A lone aspartate stands out among the uncharged residues of a β-strand in the target, a MaoC-like domain-containing protein from Pseudomonadota. That strand and the helices beside it form the site for an 81-residue minibinder. All structures and binding effects described here come from computation, and none from experiment.

Target sequence: MMAINVGDVIFRVEVPGSSPEAIALFSVATEDPNPIHVDPEFARECGFDQVIQQGPMTTAHFAQLLTKRFGIERLVSLDLAFTAPVFPNESLTMTATVVDVDDQIRLQLASVKASGVQTAKGTASIALKDD

Starting binder sequence: MEYRLKIIFEGLEKLKLPPLSFEYLERLKELVKQNEGVEVRIEEEIDGKVKTTTYERKGNKLITKIIDSEGKIEIKEEELN

Structure prediction before any mutation:
């Protein structure tokens, strides 16, 4: 029997950076037409030295980590704001911390570059349910 | 540049599937197609403009409802095998 308490760190994981090729494949797979993810010249016009990773790639990593920890059946919601660009090959430290345990487990999520810059923040809700 | 993505799952409690993969967005539609009673709602907000996509299975049909940032509603039906 494992107790989950407010303040517990559910995971803290270094996720390897994504190649430009992986970023481009994600755009195709998700039908994301934004050229900023696949066209370096467009990204430069927007003020970036490189294409940028899609926010939903970060969401995908959190979903994978959460469902691995709790099982897919307990994932209720996942809500992320993307607060800074992620460039190709940049690793991210992804953390989930318990902030409330009531009718559900509520987690605070954060994704941070090695520099300390936060790239995403948000919440997830996990069902308490045992079977 | 303000970008937020919220995904809400209904009906997952009766499933026993592997963890979601990084391909989850393209697979959310398949998750609903293959599992009656599951609903997935995706709310995407870019610079204050919200788009909502809902996948739901009704009988042998996949129903996709899209509400764009102007409130325009598009409903698509896809016959399942």
């Amino acid at each position: 029997m494992m107790a989950i308490n407010v303040g517990d760190v559910i995971f803290r994981v270094e996720v390897p950076g994504s190649s430009p090729e992986a970023i481009a494949l994600f755009s195709v797979a998700t039908e994301d037409p934004n050229p900023i993810h696949v066209d370096p010249e467009f990204a430069r016009e927007c003020g970036f030295d490189q294409v940028i990773q899609q926010g939903p790639m970060t969401t995908a990593h959190f979903a994978q980590l959460l469902t691995k920890r709790f099982g897919i059946e307990r994932l209720v919601s996942l809500d992320l704001a993307f607060t800074a660009p992620v460039f190709p090959n940049e690793s991210l430290t992804m953390t989930a911390t318990v902030v409330d345990v009531d009718d559900q487990i509520r987690l605070q999520l954060a994704s941070v570059k090695a520099s300390g810059v936060q790239t995403a923040k948000g919440t997830a809700s996990i069902a308490l349910k045992d079977d | 540049m303000e970008y937020r993505l919220k995904i809400i799952f209904e009906g997952l409690e009766k499933l026993k599937l592997p963890p979601l993969s990084f391909e989850y967005l393209e697979r959310l539609k398949e998750l609903v197609k293959q599992n009656e009673g599951v609903e997935v709602r995706i709310e995407e907000e870019i610079d204050g403009k919200v788009k909502t996509t809902t996948y739901e299975r009704k009988g042998n049909k996949l129903i996709t409802k899209i509400i764009d940032s102007e409130g325009k509603i598009e409903i698509k039906e896809e016959e399942l095998n």

The aspartate is the target's Asp79. In the starting model, the binder's first strand lies alongside the target strand, with backbone hydrogen bonds from binder Tyr3, Leu5, Ile7 and Phe9 to target Phe82, Leu80, Leu78 and Val76, respectively. A long binder loop then crosses the target's helices, meeting Ile72, Thr67, Ala60 and Phe26. Each mutant is compared with the parent, meaning the best design up to that point.

The first mutant has glycine in place of Ser21, a binder loop residue that only grazes the target's Gln64. The predicted annotation for this mutation is affinity-neutral. Gly21 makes no lasting contact with the target, and the serine probably contributes too little to be missed. The starting design remains the parent.

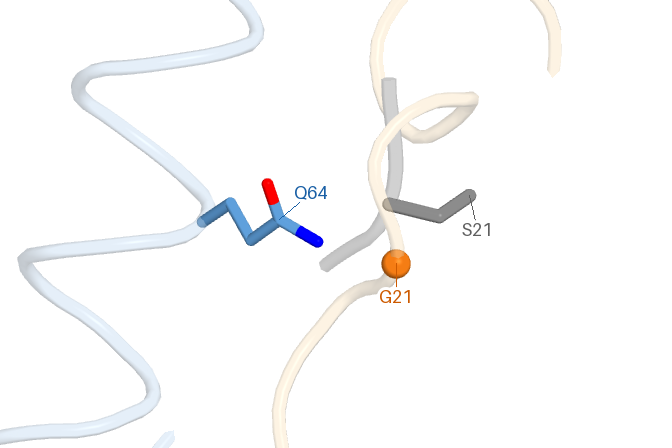
Glycine in place of binder Ser21 near target Gln64, with the old side chain in gray, the new one in orange and target residues in blue. These views use one predicted model apiece and draw its polar contacts as dashes; only those that persist from model to model count as bonds in the text.

Next comes phenylalanine in place of Arg4, on the binder's first strand. The arginine forms a salt bridge with the target's Asp79 and rests against Ala81. What happens to predicted binding is that it falls sharply, and the mutant cannot be placed on the target with confidence. An aromatic ring has no positive charge to offer the aspartate, so loss of the salt bridge is a likely cause, although the ring's bulk could also matter.

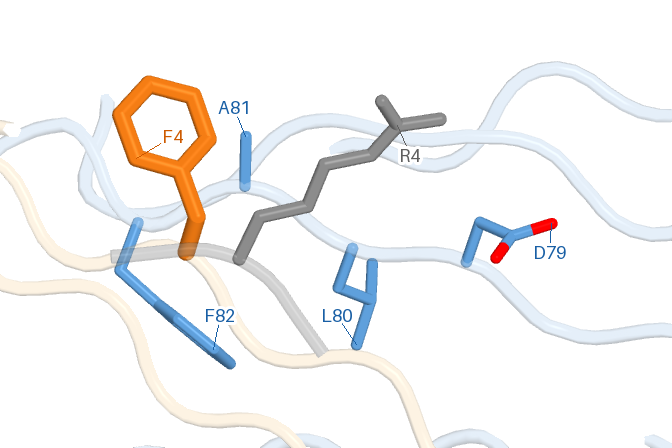
Phenylalanine in place of binder Arg4, beside target Asp79, Leu80, Ala81 and Phe82.

Methionine in place of Arg4 exchanges the same partner of target Asp79 and Ala81 for a slender, flexible, uncharged side chain. Computationally, this binder compares very unfavorably with the parent, and it too lacks a reliable bound arrangement. Since two quite different nonpolar shapes give the same result, the missing charge and hydrogen-bond donors look like a better explanation than bulk. Arg4 stays.

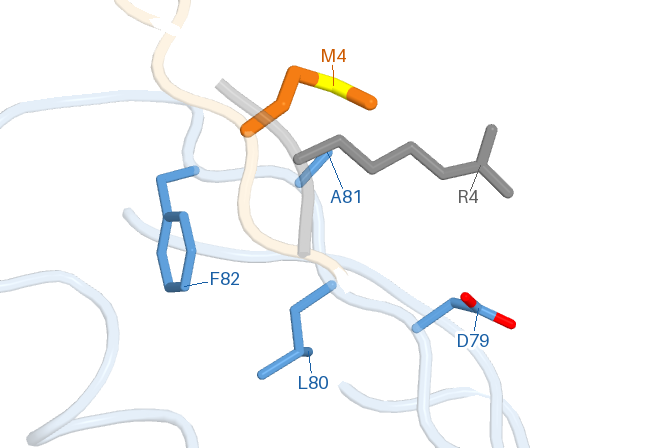
Methionine in place of binder Arg4, alongside the target strand from Asp79 to Phe82.

Further along the binder strand, a mutant carries glutamine in place of Phe9. The phenylalanine leans on the target's Leu75 while its backbone hydrogen-bonds to Val76. The modelled interface after this mutation is plausibly far less stable, with no trustworthy docking. Glutamine can make the same backbone bond in principle, which points to the side chain: a polar amide is probably a poor substitute for a ring against leucine.

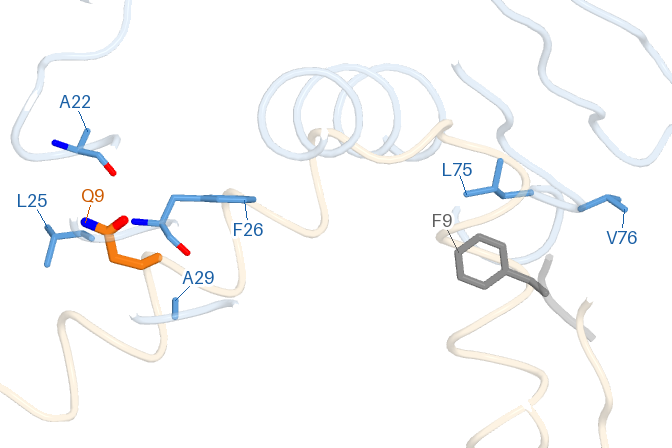
Glutamine in place of binder Phe9, with the mutant overlaid on the parent's pose and target Phe26, Ala29, Leu75 and Val76 among the residues drawn.

Glutamine in place of Leu31 alters the binder's first helix, where the leucine just brushes the target's Ile72. The predicted annotation is strongly affinity-reducing, and the binder's position becomes uncertain. So faint a contact does not explain so large an effect. One possibility is that Leu31 supports the binder's own hydrophobic core.

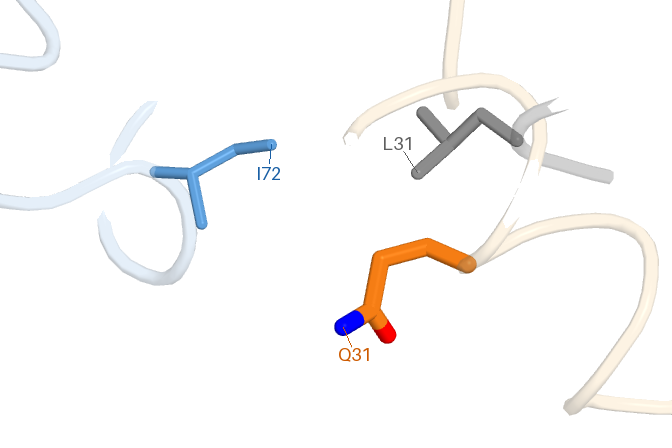
Glutamine in place of binder Leu31 near target Ile72, with the mutant overlaid on the parent's pose.

A double mutant combines isoleucine in place of Lys6 with valine in place of Leu20. On the binder strand, Lys6 lies against the target's Asp79. In the loop, Leu20 touches the target's Thr67 and Ile72 and hydrogen-bonds to Thr67 through its backbone. What happens to computed binding is that it drops steeply, leaving no dependable model of the complex. The pair removes a positive charge near the aspartate and shortens a loop side chain, and this mutant alone cannot apportion the loss.

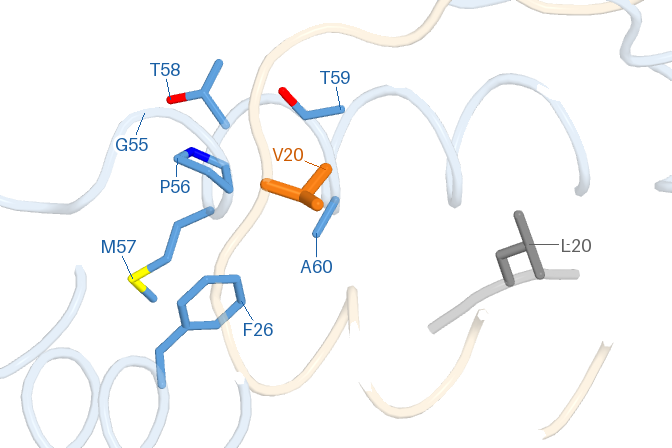
Valine in place of binder Leu20, with the double mutant overlaid on the parent's pose and target Phe26 and Gly55 through Ala60 drawn.

Another pairs isoleucine in place of Leu5 with glutamate in place of Phe22. Binder Leu5 nestles against the target's Pro56, Thr59 and Phe82 and makes a backbone bond to Leu80, while Phe22, in the loop, covers the target's Phe26 and Ala60. Computationally, the binder carrying both fares far worse than the parent and finds no convincing placement. A carboxylate seems ill suited to that nonpolar patch, but the branching of isoleucine could also disturb the fit at the strand. Neither mutation is tested separately.

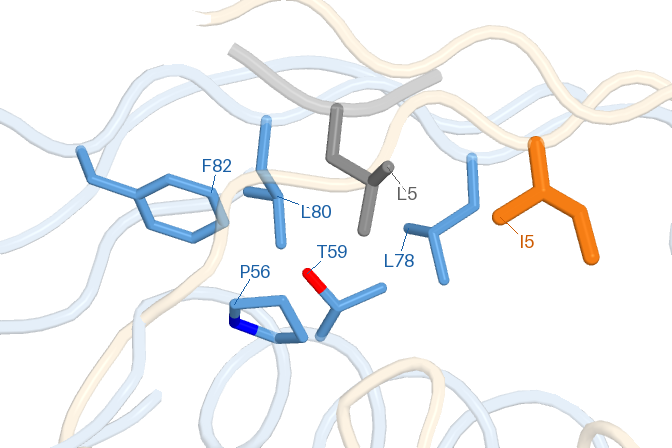
Isoleucine in place of binder Leu5, with the double mutant overlaid on the parent's pose near target Pro56, Thr59, Leu78, Leu80 and Phe82.

Proline in place of Leu12 comes together with lysine in place of Tyr24, both in the binder loop. Leu12 sits against the target's Ile72 and Glu73, whereas Tyr24 has no persistent target contact. The predicted interface is plausibly much less stable, and how the mutant would dock is unclear. Proline might restrict the loop and forfeit the leucine's contacts, or the tyrosine might be needed within the binder. The two effects cannot be told apart.

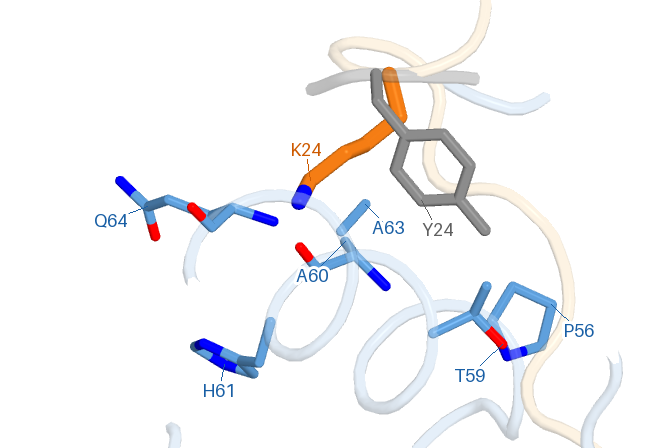
Lysine in place of binder Tyr24, with the double mutant overlaid on the parent's pose near target Pro56, Thr59, Ala60, His61, Ala63 and Gln64.

Leucine in place of Lys6 is a single mutation at the binder strand position that lies against the target's Asp79. The predicted annotation is affinity-reducing. Leu6 still touches Asp79, and binder Tyr3 picks up a contact with the target's Gly55. Contact alone thus seems insufficient. Although the lysine forms no salt bridge in the parent model, its positive charge may still suit the neighborhood of the aspartate.

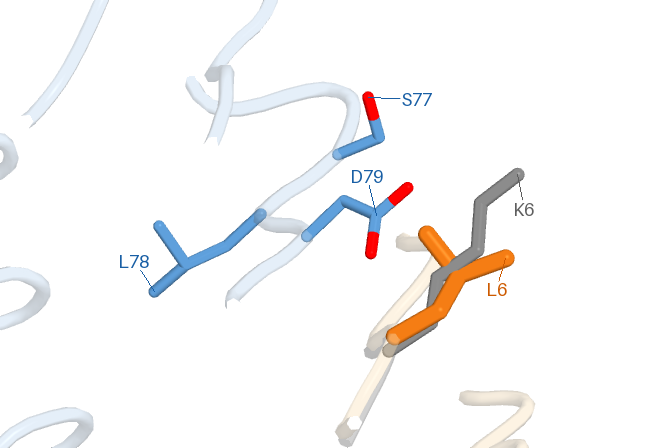
Leucine in place of binder Lys6, opposite target Ser77, Leu78 and Asp79.

Alanine in place of Lys6 trims this neighbor of target Asp79 to a methyl group. What happens to predicted binding is that it goes down a long way, and the complex can no longer be modelled with confidence. Leucine gives up the charge but keeps some reach, while alanine gives up both and is also less suited to a β-strand. That may be why it costs more. The parent keeps Lys6.

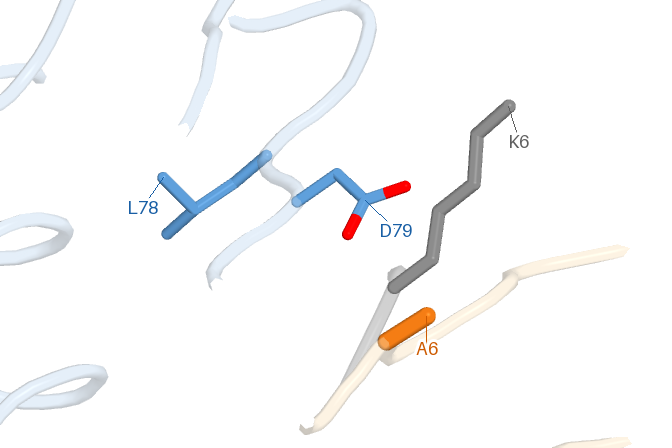
Alanine in place of binder Lys6, opposite target Leu78 and Asp79.

Valine in place of Leu20 now appears by itself, at the binder loop position that touches the target's Thr67 and Ile72 and hydrogen-bonds to Thr67. Computationally, this binder compares unfavorably with the parent. Val20 only skims Ile72, and the surrounding contacts shift. Binder Pro19 leaves the target's Thr67 and Lys68, and Phe22 leaves the target's Phe26. Binder Phe22 and Leu31 settle against Ile72, and Leu25 against Thr59. Valine branches close to the backbone, which may favor a less suitable loop shape.

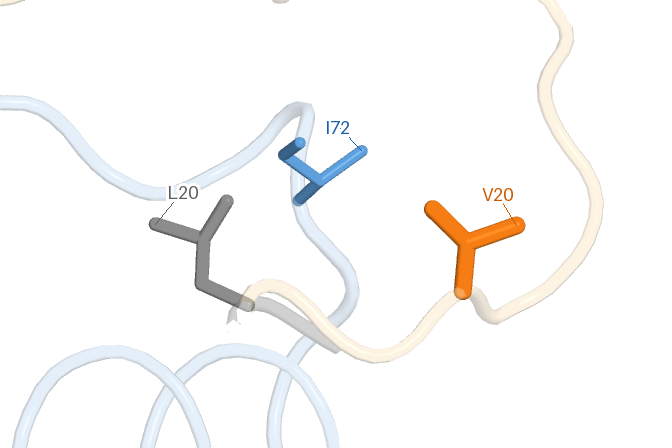
Valine in place of binder Leu20 near target Ile72, with the parent overlaid on the mutant's pose.

The next mutant has threonine in place of Glu13 and proline in place of Phe22. In the binder loop, Glu13 makes only glancing contact with the target's Glu73, and Phe22 lies over the target's Phe26 and Ala60. The computed interface is plausibly far less stable, with no well-defined bound position. Losing the aromatic ring and stiffening the backbone at position 22 is a reasonable suspect, though the threonine cannot be ruled out.

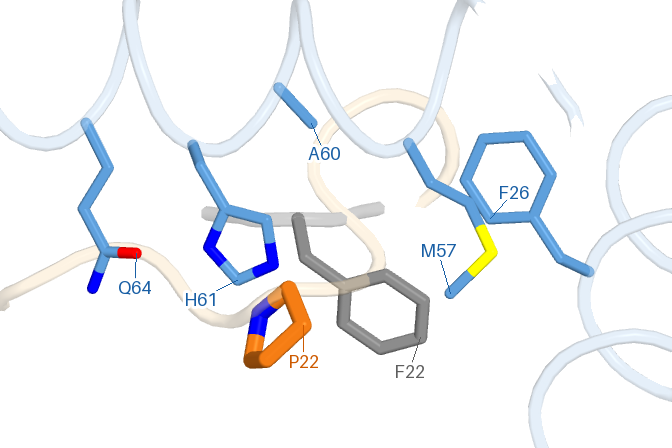
Proline in place of binder Phe22, facing target Phe26, Met57, Ala60, His61 and Gln64.

Glycine in place of Leu20 removes the binder side chain that touches the target's Thr67 and Ile72. The predicted annotation is affinity-neutral, so the parent is unchanged. Gly20 has no sustained target contact. As with valine, binder Pro19 comes away from Thr67 and Lys68, Phe22 comes away from the target's Phe26, and Leu31 closes on Ile72. The leucine's contacts therefore appear dispensable. The contact changes do not explain why valine does worse than glycine, but a difference in backbone freedom might.

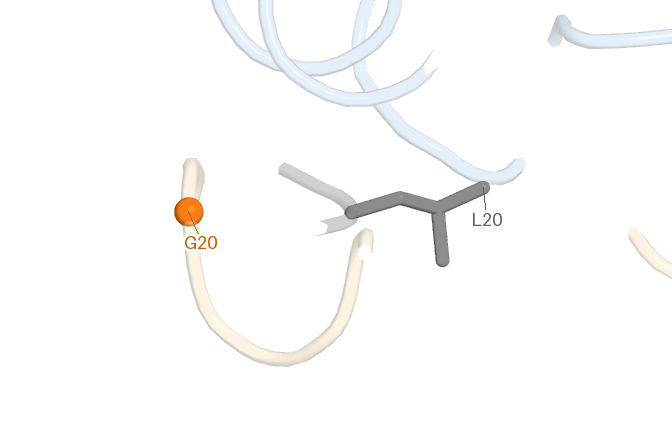
Glycine in place of binder Leu20, with the parent overlaid on the mutant's pose and no target residue near enough to draw.

Methionine in place of Glu26 changes a binder loop residue that rests on the target's Ala29. What happens to predicted binding is that it goes up, and this mutant becomes the parent. Binder Met26 reaches the target's Phe26, Pro56, Thr59 and Ala60, and binder Phe22 gains a contact with Gln64. Meanwhile, binder Pro19 loses Thr67 and Lys68, and Leu20 loses its hydrogen bond to Thr67. A flexible, nonpolar side chain can probably settle onto this largely hydrophobic surface, where a glutamate would pay a price for shedding its water.

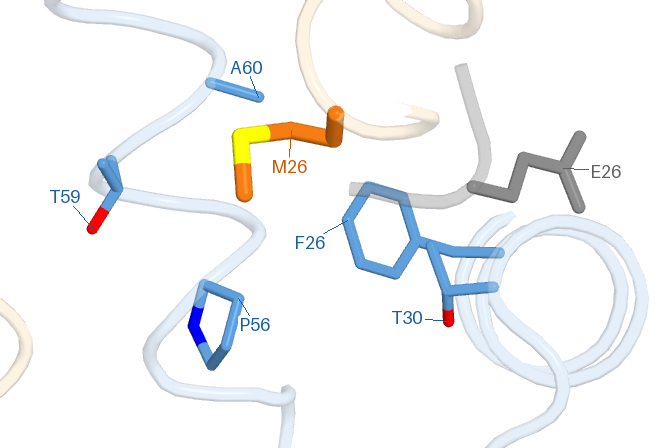
Methionine in place of binder Glu26 among target Phe26, Thr30, Pro56, Thr59 and Ala60, with the earlier binder overlaid on the mutant's pose.

On the Met26 parent, glutamine in place of Tyr3 is combined with valine in place of Phe9. Binder Tyr3 lies against the target's Pro56 and Phe82, and Phe9 against Leu75 and Val76, with backbone bonds to Phe82 and Val76, respectively. Computationally, the double mutant compares very poorly with the parent and has no credible bound arrangement. Both ends of the paired strand lose an aromatic ring, which may loosen it. The result fits the earlier sensitivity of position 9 but does not isolate the role of Tyr3.

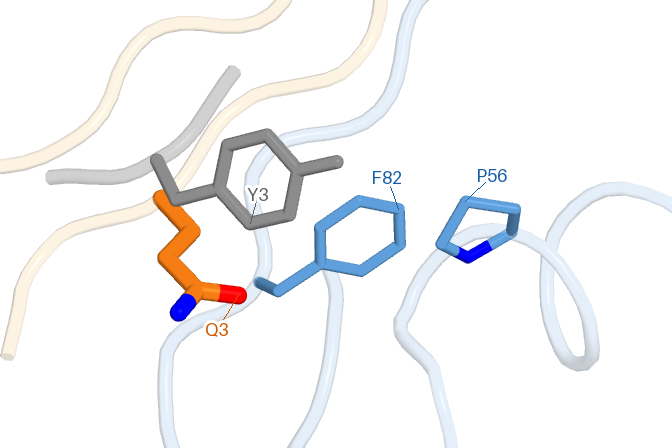
Glutamine in place of binder Tyr3, next to target Pro56 and Phe82.

Arginine in place of Glu13 reverses the charge of the binder loop residue that grazes the target's Glu73. The modelled interface is plausibly about as stable as before, and the mutation is not carried forward. Arg13 forms a salt bridge with the target's Asp130 and a hydrogen bond to the backbone of Leu128, while binder Met26 loses touch with Pro56 and Ala60. The gains and losses may cancel, or polar bonds so near the end of the target chain may be worth little.

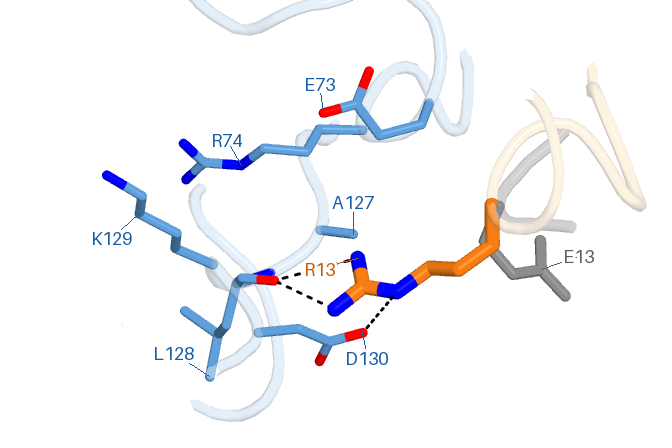
Arginine in place of binder Glu13, with target Glu73, Leu128 and Asp130 among the residues drawn.

Glutamate in place of Leu20 is paired with isoleucine in place of Thr52. In this parent, Leu20 touches the target's Ile72, and Thr52, on the binder's third strand, has no regular target contact. The predicted annotation for the pair is affinity-enhancing, and the mutant becomes the parent. Neither new residue contacts the target steadily. Binder Leu15 and Pro19 move onto Ile72, and Glu23 onto the target's Phe26, while binder Leu12 loses Glu73, Leu17 loses Ile72 and Leu25 loses Ala63. The benefit seems indirect. Glutamate may let the loop resettle, or isoleucine, which favors strands, may steady the binder's fold, but neither can be credited alone.

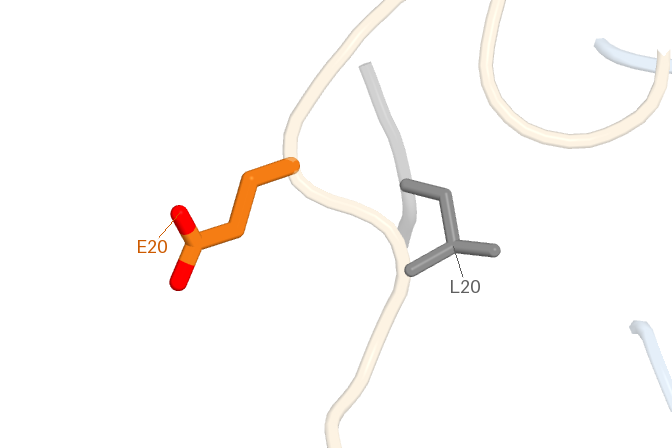
Glutamate in place of binder Leu20, with the earlier binder overlaid on the double mutant's pose and no target residue near enough to draw.

That mutant is the best design overall, carrying Glu20, Met26 and Ile52. It is predicted to bind far better than the starting design, and its interface is modelled with confidence.

Final binder sequence: MEYRLKIIFEGLEKLKLPPESFEYLMRLKELVKQNEGVEVRIEEEIDGKVKITTYERKGNKLITKIIDSEGKIEIKEEELN

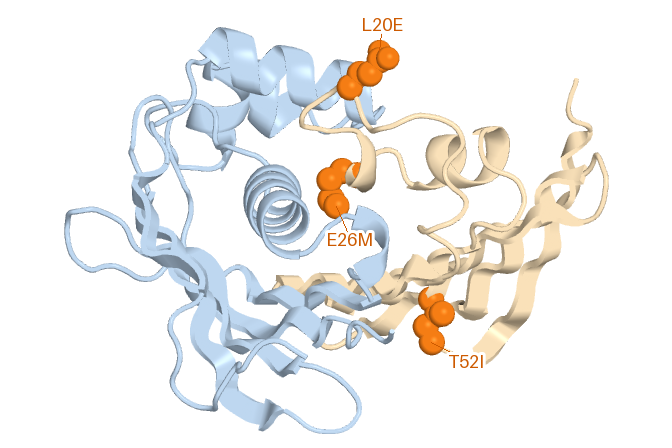
The whole final complex, with the target in pale blue, the binder in pale orange and the side chains that differ from the start as orange spheres.

The predictions favor a binder that pairs its backbone with the target strand from Val76 to Phe82 and presents long, positively charged side chains near Asp79, as binder Arg4 and Lys6 do. Every nonpolar replacement tried at those positions lowers predicted binding. They also favor a large nonpolar group, binder Phe9, against the target's Leu75. Binder Tyr3 and Leu5 cover the target's Pro56 and Phe82 and are prudent to keep, though they are changed only in double mutants.

Over the helices, the predictions favor nonpolar cover: binder Met26, in preference to glutamate, on the target's Phe26, Thr59 and Ala60. In the final model, binder Phe22 sits beside it on the target's Phe26, Met57, Ala60, His61 and Gln64, while Leu12, Leu15, Pro19 and Leu25 gather around Ile72. Binder positions 13, 20 and 21 tolerate some change, and the hydrogen bond to the target's Thr67 appears expendable. The models argue against glutamine at binder positions 9 and 31 and valine at position 20, and, less conclusively, against proline at positions 12 and 22 or a negative charge at position 22.